# Side-chain recognition between a minibinder and CspA

The target is the cold shock-like protein CspA.

Target sequence: MASGIVKWFNDAKGFGFIKPDDGEEELFAHFSAIQMSGFKTLKEGQRVVFEIVQGPKGKQATNIQDANQ

Starting minibinder: SPEEDELVRLFNDLAATKSMRKRSDVQAVEYIADILVVGENSEESSFRIVKRVVKNNGYKLSDDRVLELVKEEYAAQ

The two are predicted to dock like this:
């Protein structure tokens, strides 16, 4: 379980990037990886917790949850 | 379009990151194109977006090569 801050998220396209607290590589975040109660979006500056997986072209965040929930 | 302009801006910011600068020009375009496929952008819109990102970031890729790379990502779906 890792934590970080949402750098940006484009609601219309359903993707964005997370800057992890402990690393330099920004993590791709797709809306389908969000595990929030009733919400499948992220906001710039939102603190989140997640798992990091290695995707075919780069690291991705999965099981993304609001850090305050 | 305003939507394409926003995506170009966001991908320019991504391209400037240390991890992205470690990629070859081809690998960077492949990554950006894959994200656009996942975001359900049309192939035509994605080609326009990637051309602008290539130009803005000084990638050494012709328009024909960019088109080939974008088509390959869309065909892989």
């Amino acid at each position: 379980m890792a934590s970080g801050i949402v750098k940006w998220f484009n609601d219309a396209k359903g993707f964005g990037f997370i800057k992890p607290d402990d690393g330099e590589e920004e993590l791709f975040a797709h809306f389908s990886a969000i595990q929030m109660s009733g919400f499948k979006t992220l906001k710039e500056g939102q603190r989140v917790v997640f798992e990091i997986v290695q995707g075919p072209k780069g690291k991705q965040a999965t099981n993304i949850q609001d850090a305050n929930q | 379009s305003p939507e394409e302009d926003e995506l170009v801006r966001l991908f320019n910011d991504l391209a400037a990151t240390k991890s992205m600068r470690k990629r070859s020009d081809v690998q960077a375009v492949e990554y950006i194109a894959d994200i656009l496929v996942v975001g359900e952008n049309s192939e035509e819109s994605s080609f326009r977006i990637v051309k602008r990102v290539v130009k803005n970031n000084g990638y050494k890729l012709s328009d024909d090569r960019v088109l080939e790379l974008v088509k390959e990502e869309y065909a892989a779906q």

All structures here are computed, and each outcome comes from comparing modelled complexes rather than from measurement.

## The target's Lys57 loop and aromatic strands

Round 1. With Asp34Tyr, the binder likely ranks far above the starting design. In binder helix 3, Asp34 touches only target Lys57, whereas the tyrosine lies against both Pro56 and Lys57 and hydrogen-bonds to target Gln60. A ring covering the loop's nonpolar atoms plausibly outweighs the lost contact between binder Glu30 and Lys57. This variant becomes the template, the design on which further substitutions are made.

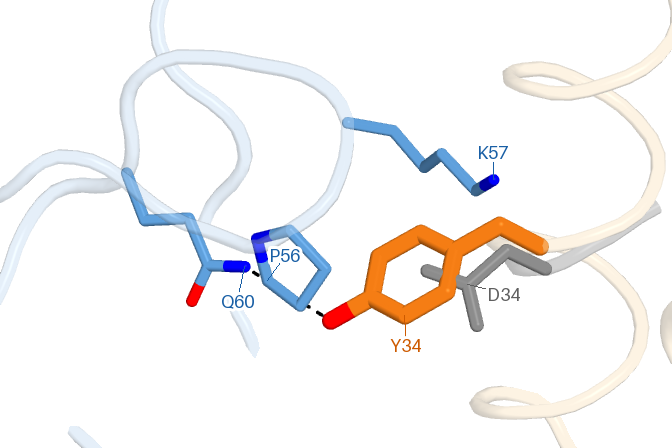
Asp34Tyr, with the old side chain in gray, the new one in orange and target Pro56, Lys57 and Gln60 in blue. Here and below, any dashes link polar atoms that lie close in one sampled model; the text counts only contacts that most of the models share.

Round 2. After Ser19Tyr and Ile35Tyr, the binder is predicted to lose affinity, and the template stands. In helix 2, Tyr19 adds a hydrogen bond to its target neighbour Glu25. Tyr35 keeps isoleucine's partners, target Phe15, Phe17 and Phe28, and reaches Lys57. Although helix 1 gains contacts, binder Phe11, Tyr34 and Val38 lose theirs with target Phe15, Gln60 and His30, respectively. Crowding is plausible, but neither substitution is tested alone.

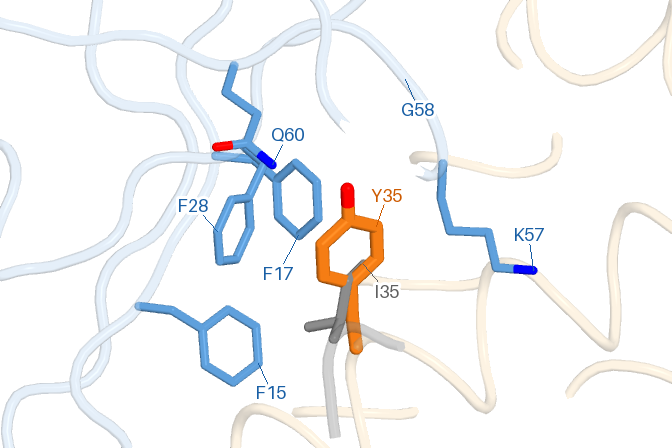
Ile35Tyr among target Phe15, Phe17, Phe28 and Lys57.

Round 3. For the Leu10Asp variant, predicted binding strength stays about level. Like leucine, this helix 1 aspartate rests on target Trp8, and it adds a hydrogen bond to target Asn10. The new bond may only repay the cost of partly burying a charge. The template keeps leucine.

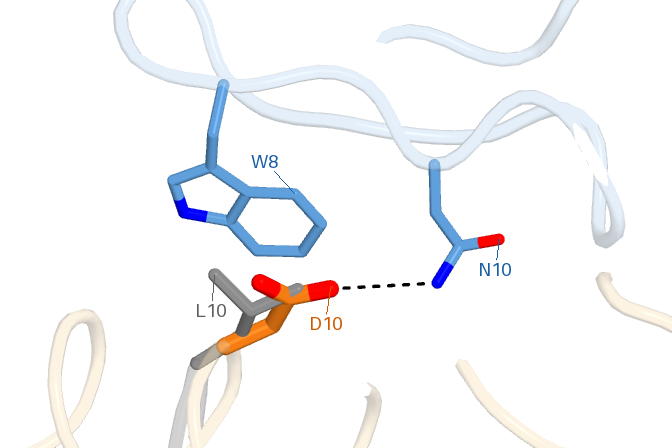
Leu10Asp beside target Trp8 and Asn10.

Round 4. With Tyr31Thr and Asn41Asp, the binder likely ranks below the template, and neither is kept. Loop residue 41 exchanges a hydrogen bond to target Lys13 for a salt bridge. In helix 3, Thr31 still meets target Lys57 but falls short of Phe17. Losing that aromatic contact is a reasonable, though unisolated, explanation.

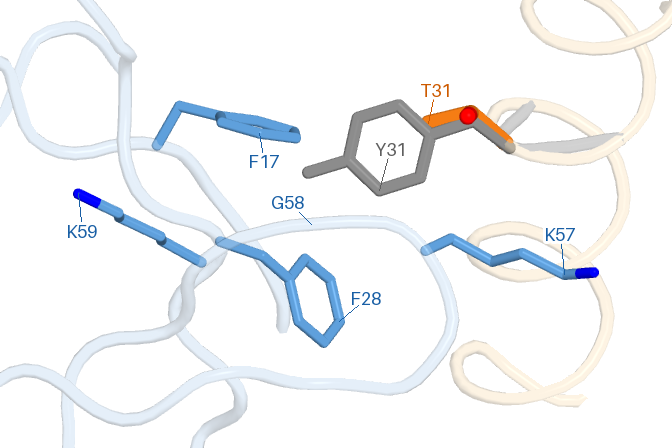
Tyr31Thr near target Phe17, Phe28 and Lys57.

Round 5. After Val38Asn, the binder is expected to lose affinity, so valine stays. This helix 3 valine nestles against target Phe28 and His30, while asparagine offers only a backbone hydrogen bond to His30. Binder Tyr31 also leaves target Phe17 for Gly58 and Lys59. Polar bonding appears a poor replacement for close nonpolar contact here.

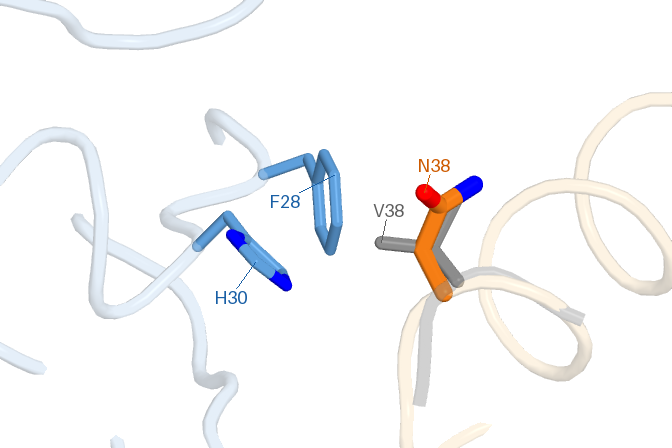
Val38Asn facing target Phe28 and His30.

## Binder helix 1 and the interface rim

Round 6. For the variant carrying Phe11Ser and Glu73Asp, predicted binding strength shrinks sharply, and the pair is dropped. In the template, Phe11 meets target Phe15, and Glu73 in helix 5 forms a salt bridge with target Lys57. The variant cannot be placed reliably on the target, so its contacts are unknown. Removing the ring, shortening the acid or both could be responsible.

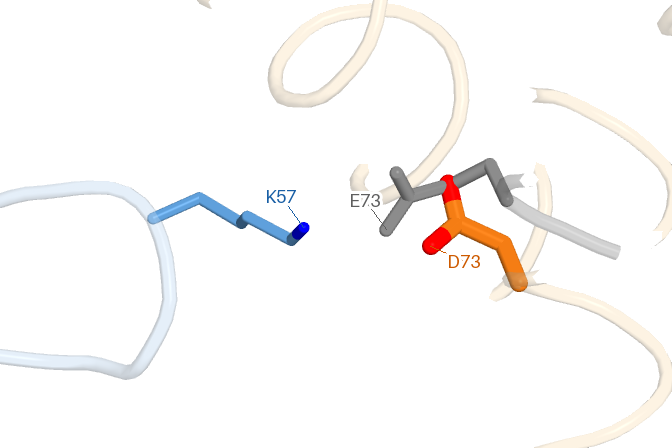
Glu73Asp with target Lys57.

Round 7. With Glu6Gln, the binder likely ranks below the template, which is retained. The substitution removes a negative charge, but both side chains merely graze target Asn10, and the contacts do not explain the loss.

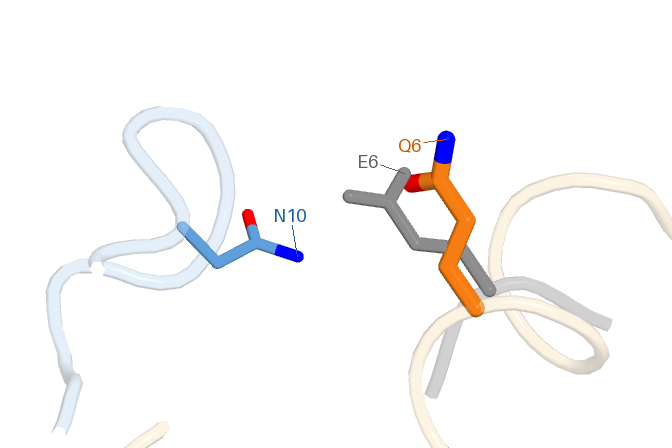
Glu6Gln near target Asn10.

Round 8. After Leu10Asp and Asp13Arg, the binder is predicted to gain affinity, and both enter the template. Asp10 again touches target Trp8 and bonds to Asn10. Whereas binder Asp13 hardly reaches target Lys7, Arg13 lies against target Trp8 and forms a salt bridge with Glu44. Since Leu10Asp alone is neutral, the gain points to arginine, at least alongside Asp10. Its flat, positive guanidinium group is well suited to an indole ring.

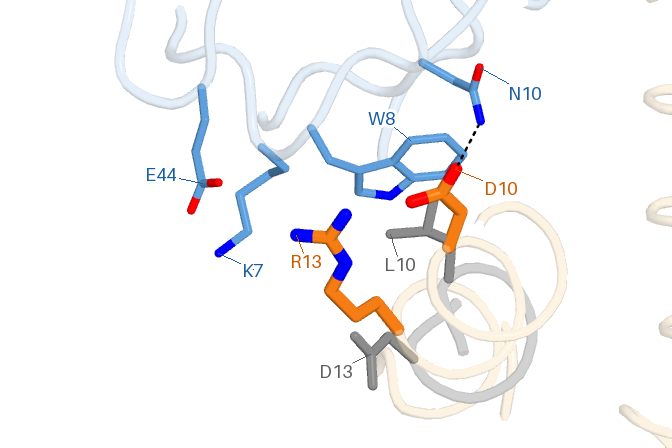
Leu10Asp and Asp13Arg with target Lys7, Trp8, Asn10 and Glu44.

Round 9. For the variant with Leu7Lys and Asp10Gln, modelled binding strength falls steeply, and the template is unchanged. Binder Leu7 ordinarily leans on target Lys13 and Phe15, while Asp10 engages target Trp8 and Asn10. No dependable arrangement emerges for the variant. A lysine beside target Lys13 could be repelled, but its effect cannot be separated from the glutamine's.

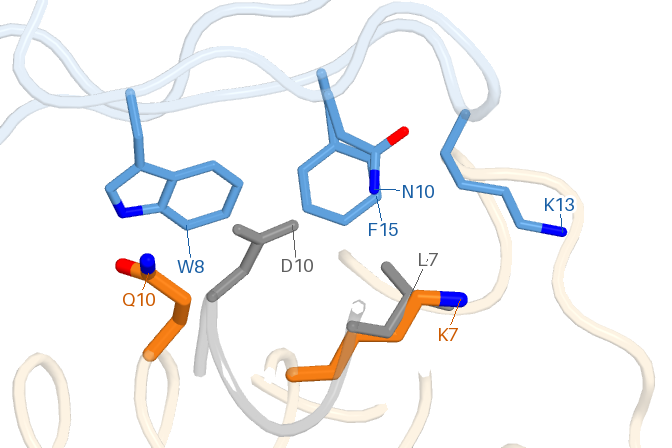
Leu7Lys and Asp10Gln with target Trp8, Asn10, Lys13 and Phe15.

## Around target Phe15, Phe28 and His30

Round 10. With Gly39Ile, the binder likely ranks far above the template and replaces it. Lacking a side chain, this helix 3 glycine scarcely meets target Lys13 and Phe15. Isoleucine presses against both, probably filling a gap and burying nonpolar surface on the ring and the lysine's hydrocarbon stem.

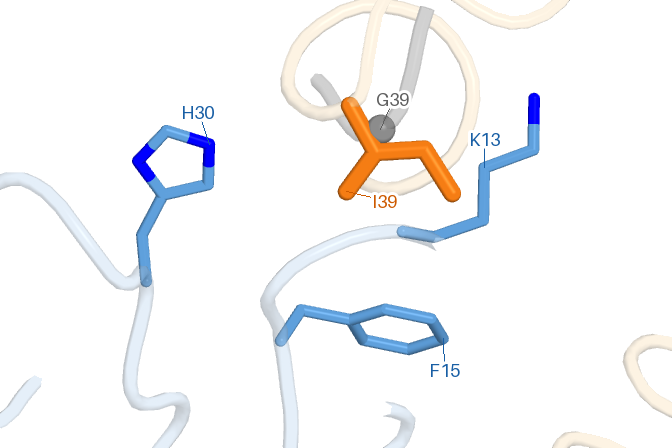
Gly39Ile beside target Lys13, Phe15 and His30.

Round 11. After Glu6Trp and Val38His, the binder is expected to lose affinity, and neither is carried forward. Trp6 settles against target Asn10 and Ala12, where glutamate makes little contact. His38 keeps target Phe28 but loses His30. A poorer fit at position 38 would agree with round 5, although the tryptophan may contribute.

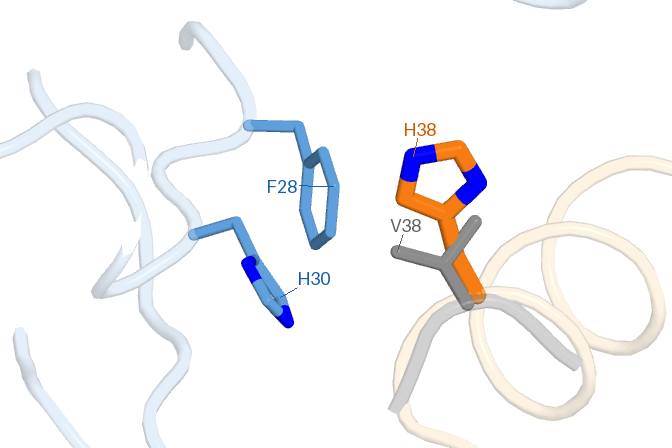
Val38His facing target Phe28 and His30.

Round 12. For the Leu14Phe and Val38Leu variant, predicted binding strength drops greatly, and the template stands. In helix 1, Phe14 retains leucine's contact with target Phe17, but binder Tyr31 loses its own. Leu38 holds target Phe28 without His30. Both substitutions preserve hydrophobicity while adding bulk, which suggests a mismatch of shape at one or both sites.

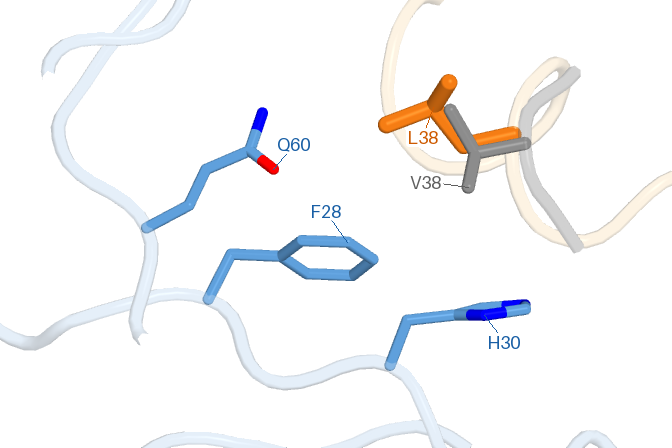
Val38Leu with target Phe28, His30 and Gln60.

## Binder helix 3 and its surroundings

Round 13. With Thr17Lys and Tyr34Glu, the binder likely ranks far below the template, and both are discarded. Loop residue Thr17 only brushes target Glu26, and lysine finds no lasting partner. Glu34 gives up tyrosine's contacts with target Pro56, Lys57 and Gln60. The binder also shifts, parting its Ser19 from target Glu25 and its Tyr31 from target Phe17. The missing ring seems the likelier cause.

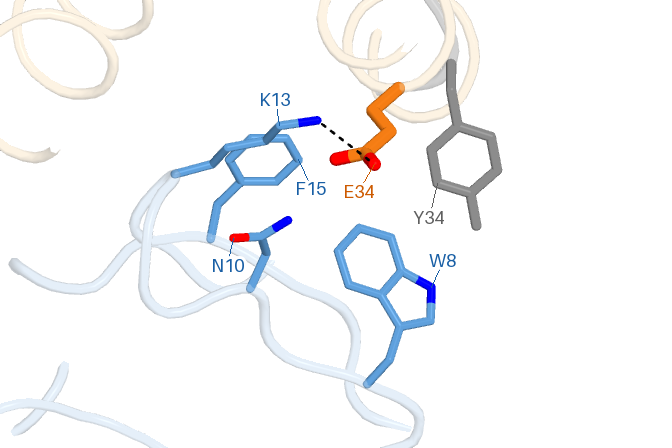
Tyr34Glu, with the old binder laid onto the new pose and target Trp8, Asn10, Lys13 and Phe15 drawn.

Round 14. After Ile39Glu, the binder shows a large predicted loss of affinity, so isoleucine stays. Glutamate still touches target Phe15 and hydrogen-bonds to His30, but it abandons target Lys13 despite their opposite charges. Stripping water from a carboxylate in this nonpolar niche probably costs more than the bond returns.

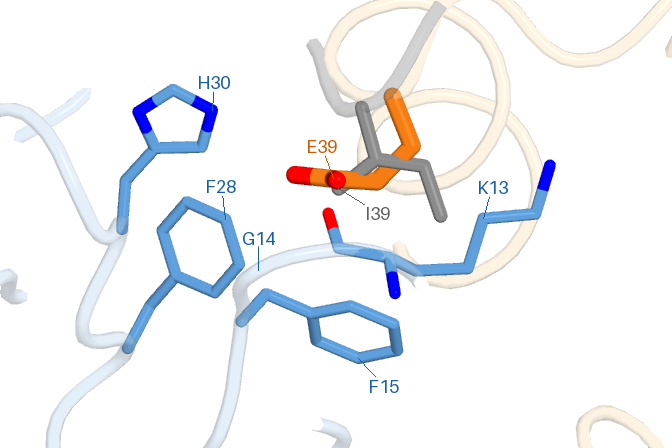
Ile39Glu among target Lys13, Phe15, Phe28 and His30.

Round 15. For the variant with Lys22Arg and Tyr34Gly, computed binding strength shrinks severely, and the template is kept. In helix 2, arginine fails to maintain lysine's salt bridge with target Glu24. Gly34 leaves target Pro56, Lys57 and Gln60 without the tyrosine, and it may also loosen helix 3. Either change could contribute.

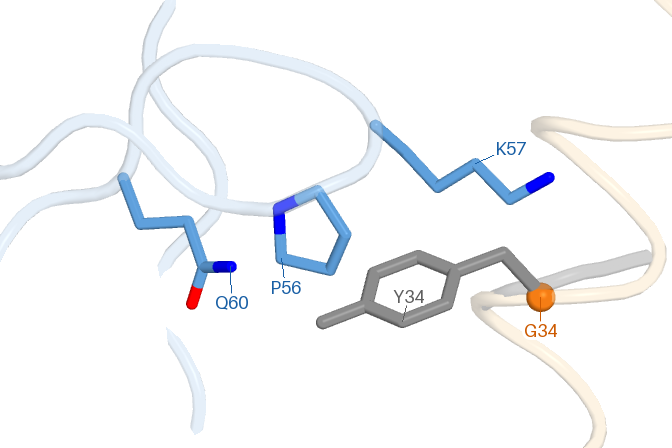
Tyr34Gly opposite target Pro56, Lys57 and Gln60.

Round 16. With Tyr31Phe and Tyr34His, the binder likely ranks below the template, and neither is adopted. Phe31 preserves the contacts with target Phe17, Lys57 and Gly58. His34 keeps only target Lys57, losing Pro56 and the bond to Gln60. This suggests that the smaller ring at position 34 lacks reach, though a role for the Tyr31 hydroxyl is not excluded.

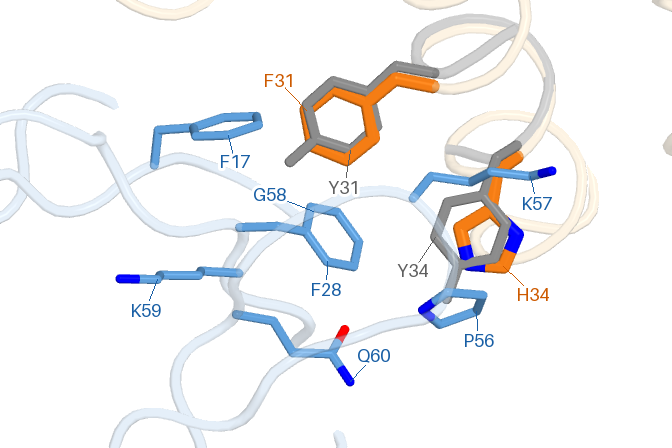
Tyr31Phe and Tyr34His with target Phe17, Pro56, Lys57, Gly58 and Gln60.

## The interface as a whole

The best design is the template from round 10, carrying Leu10Asp, Asp13Arg, Asp34Tyr and Gly39Ile. It is predicted to bind far better than the start, through a confidently modelled interface.

Its sequence: SPEEDELVRDFNRLAATKSMRKRSDVQAVEYIAYILVVIENSEESSFRIVKRVVKNNGYKLSDDRVLELVKEEYAAQ

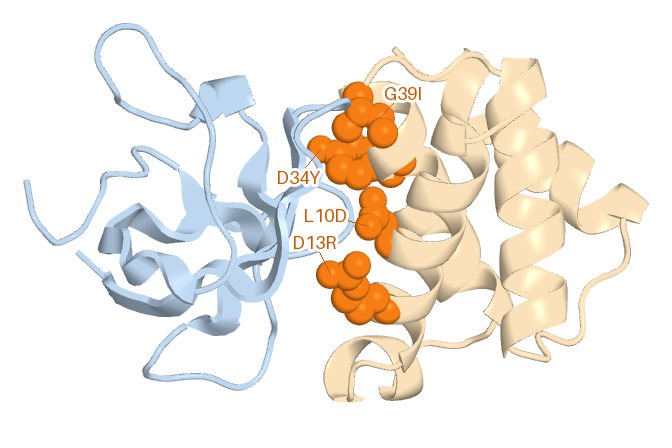
The whole complex, with the target in pale blue, the binder in pale orange and the side chains that differ from the start as orange spheres.

The predictions favor a binder that covers CspA's exposed aromatic strands with closely fitted nonpolar side chains. Binder Leu7, Phe11 and Ile39 surround target Phe15, binder Leu14 and Tyr31 cover target Phe17, and Ile35 spans both rings and target Phe28. Compact valine is the preferred residue among those tried at position 38, against target Phe28 and His30. The largest predicted gains come from isoleucine at 39 and from tyrosine at 34, which covers target Pro56 and Lys57 while bonding to Gln60.

At the rim, the models favor binder Arg13 against target Trp8, although its salt bridge to Glu44 is absent from the best design's model. Aspartate at 10 is tolerated. Binder Lys18 and Lys22 pair with target Glu24, and binder Glu73 with target Lys57.

The predictions disfavor glycine or glutamate at binder position 39, asparagine at 38 and, for unclear reasons, glutamine at 6. Paired substitutions argue less directly against removing the rings at 11, 31 and 34, placing a charge at 7, or adding bulk at 14, 35 and 38. Extra volume appears most useful where it meets uncovered target surface without displacing a neighbour.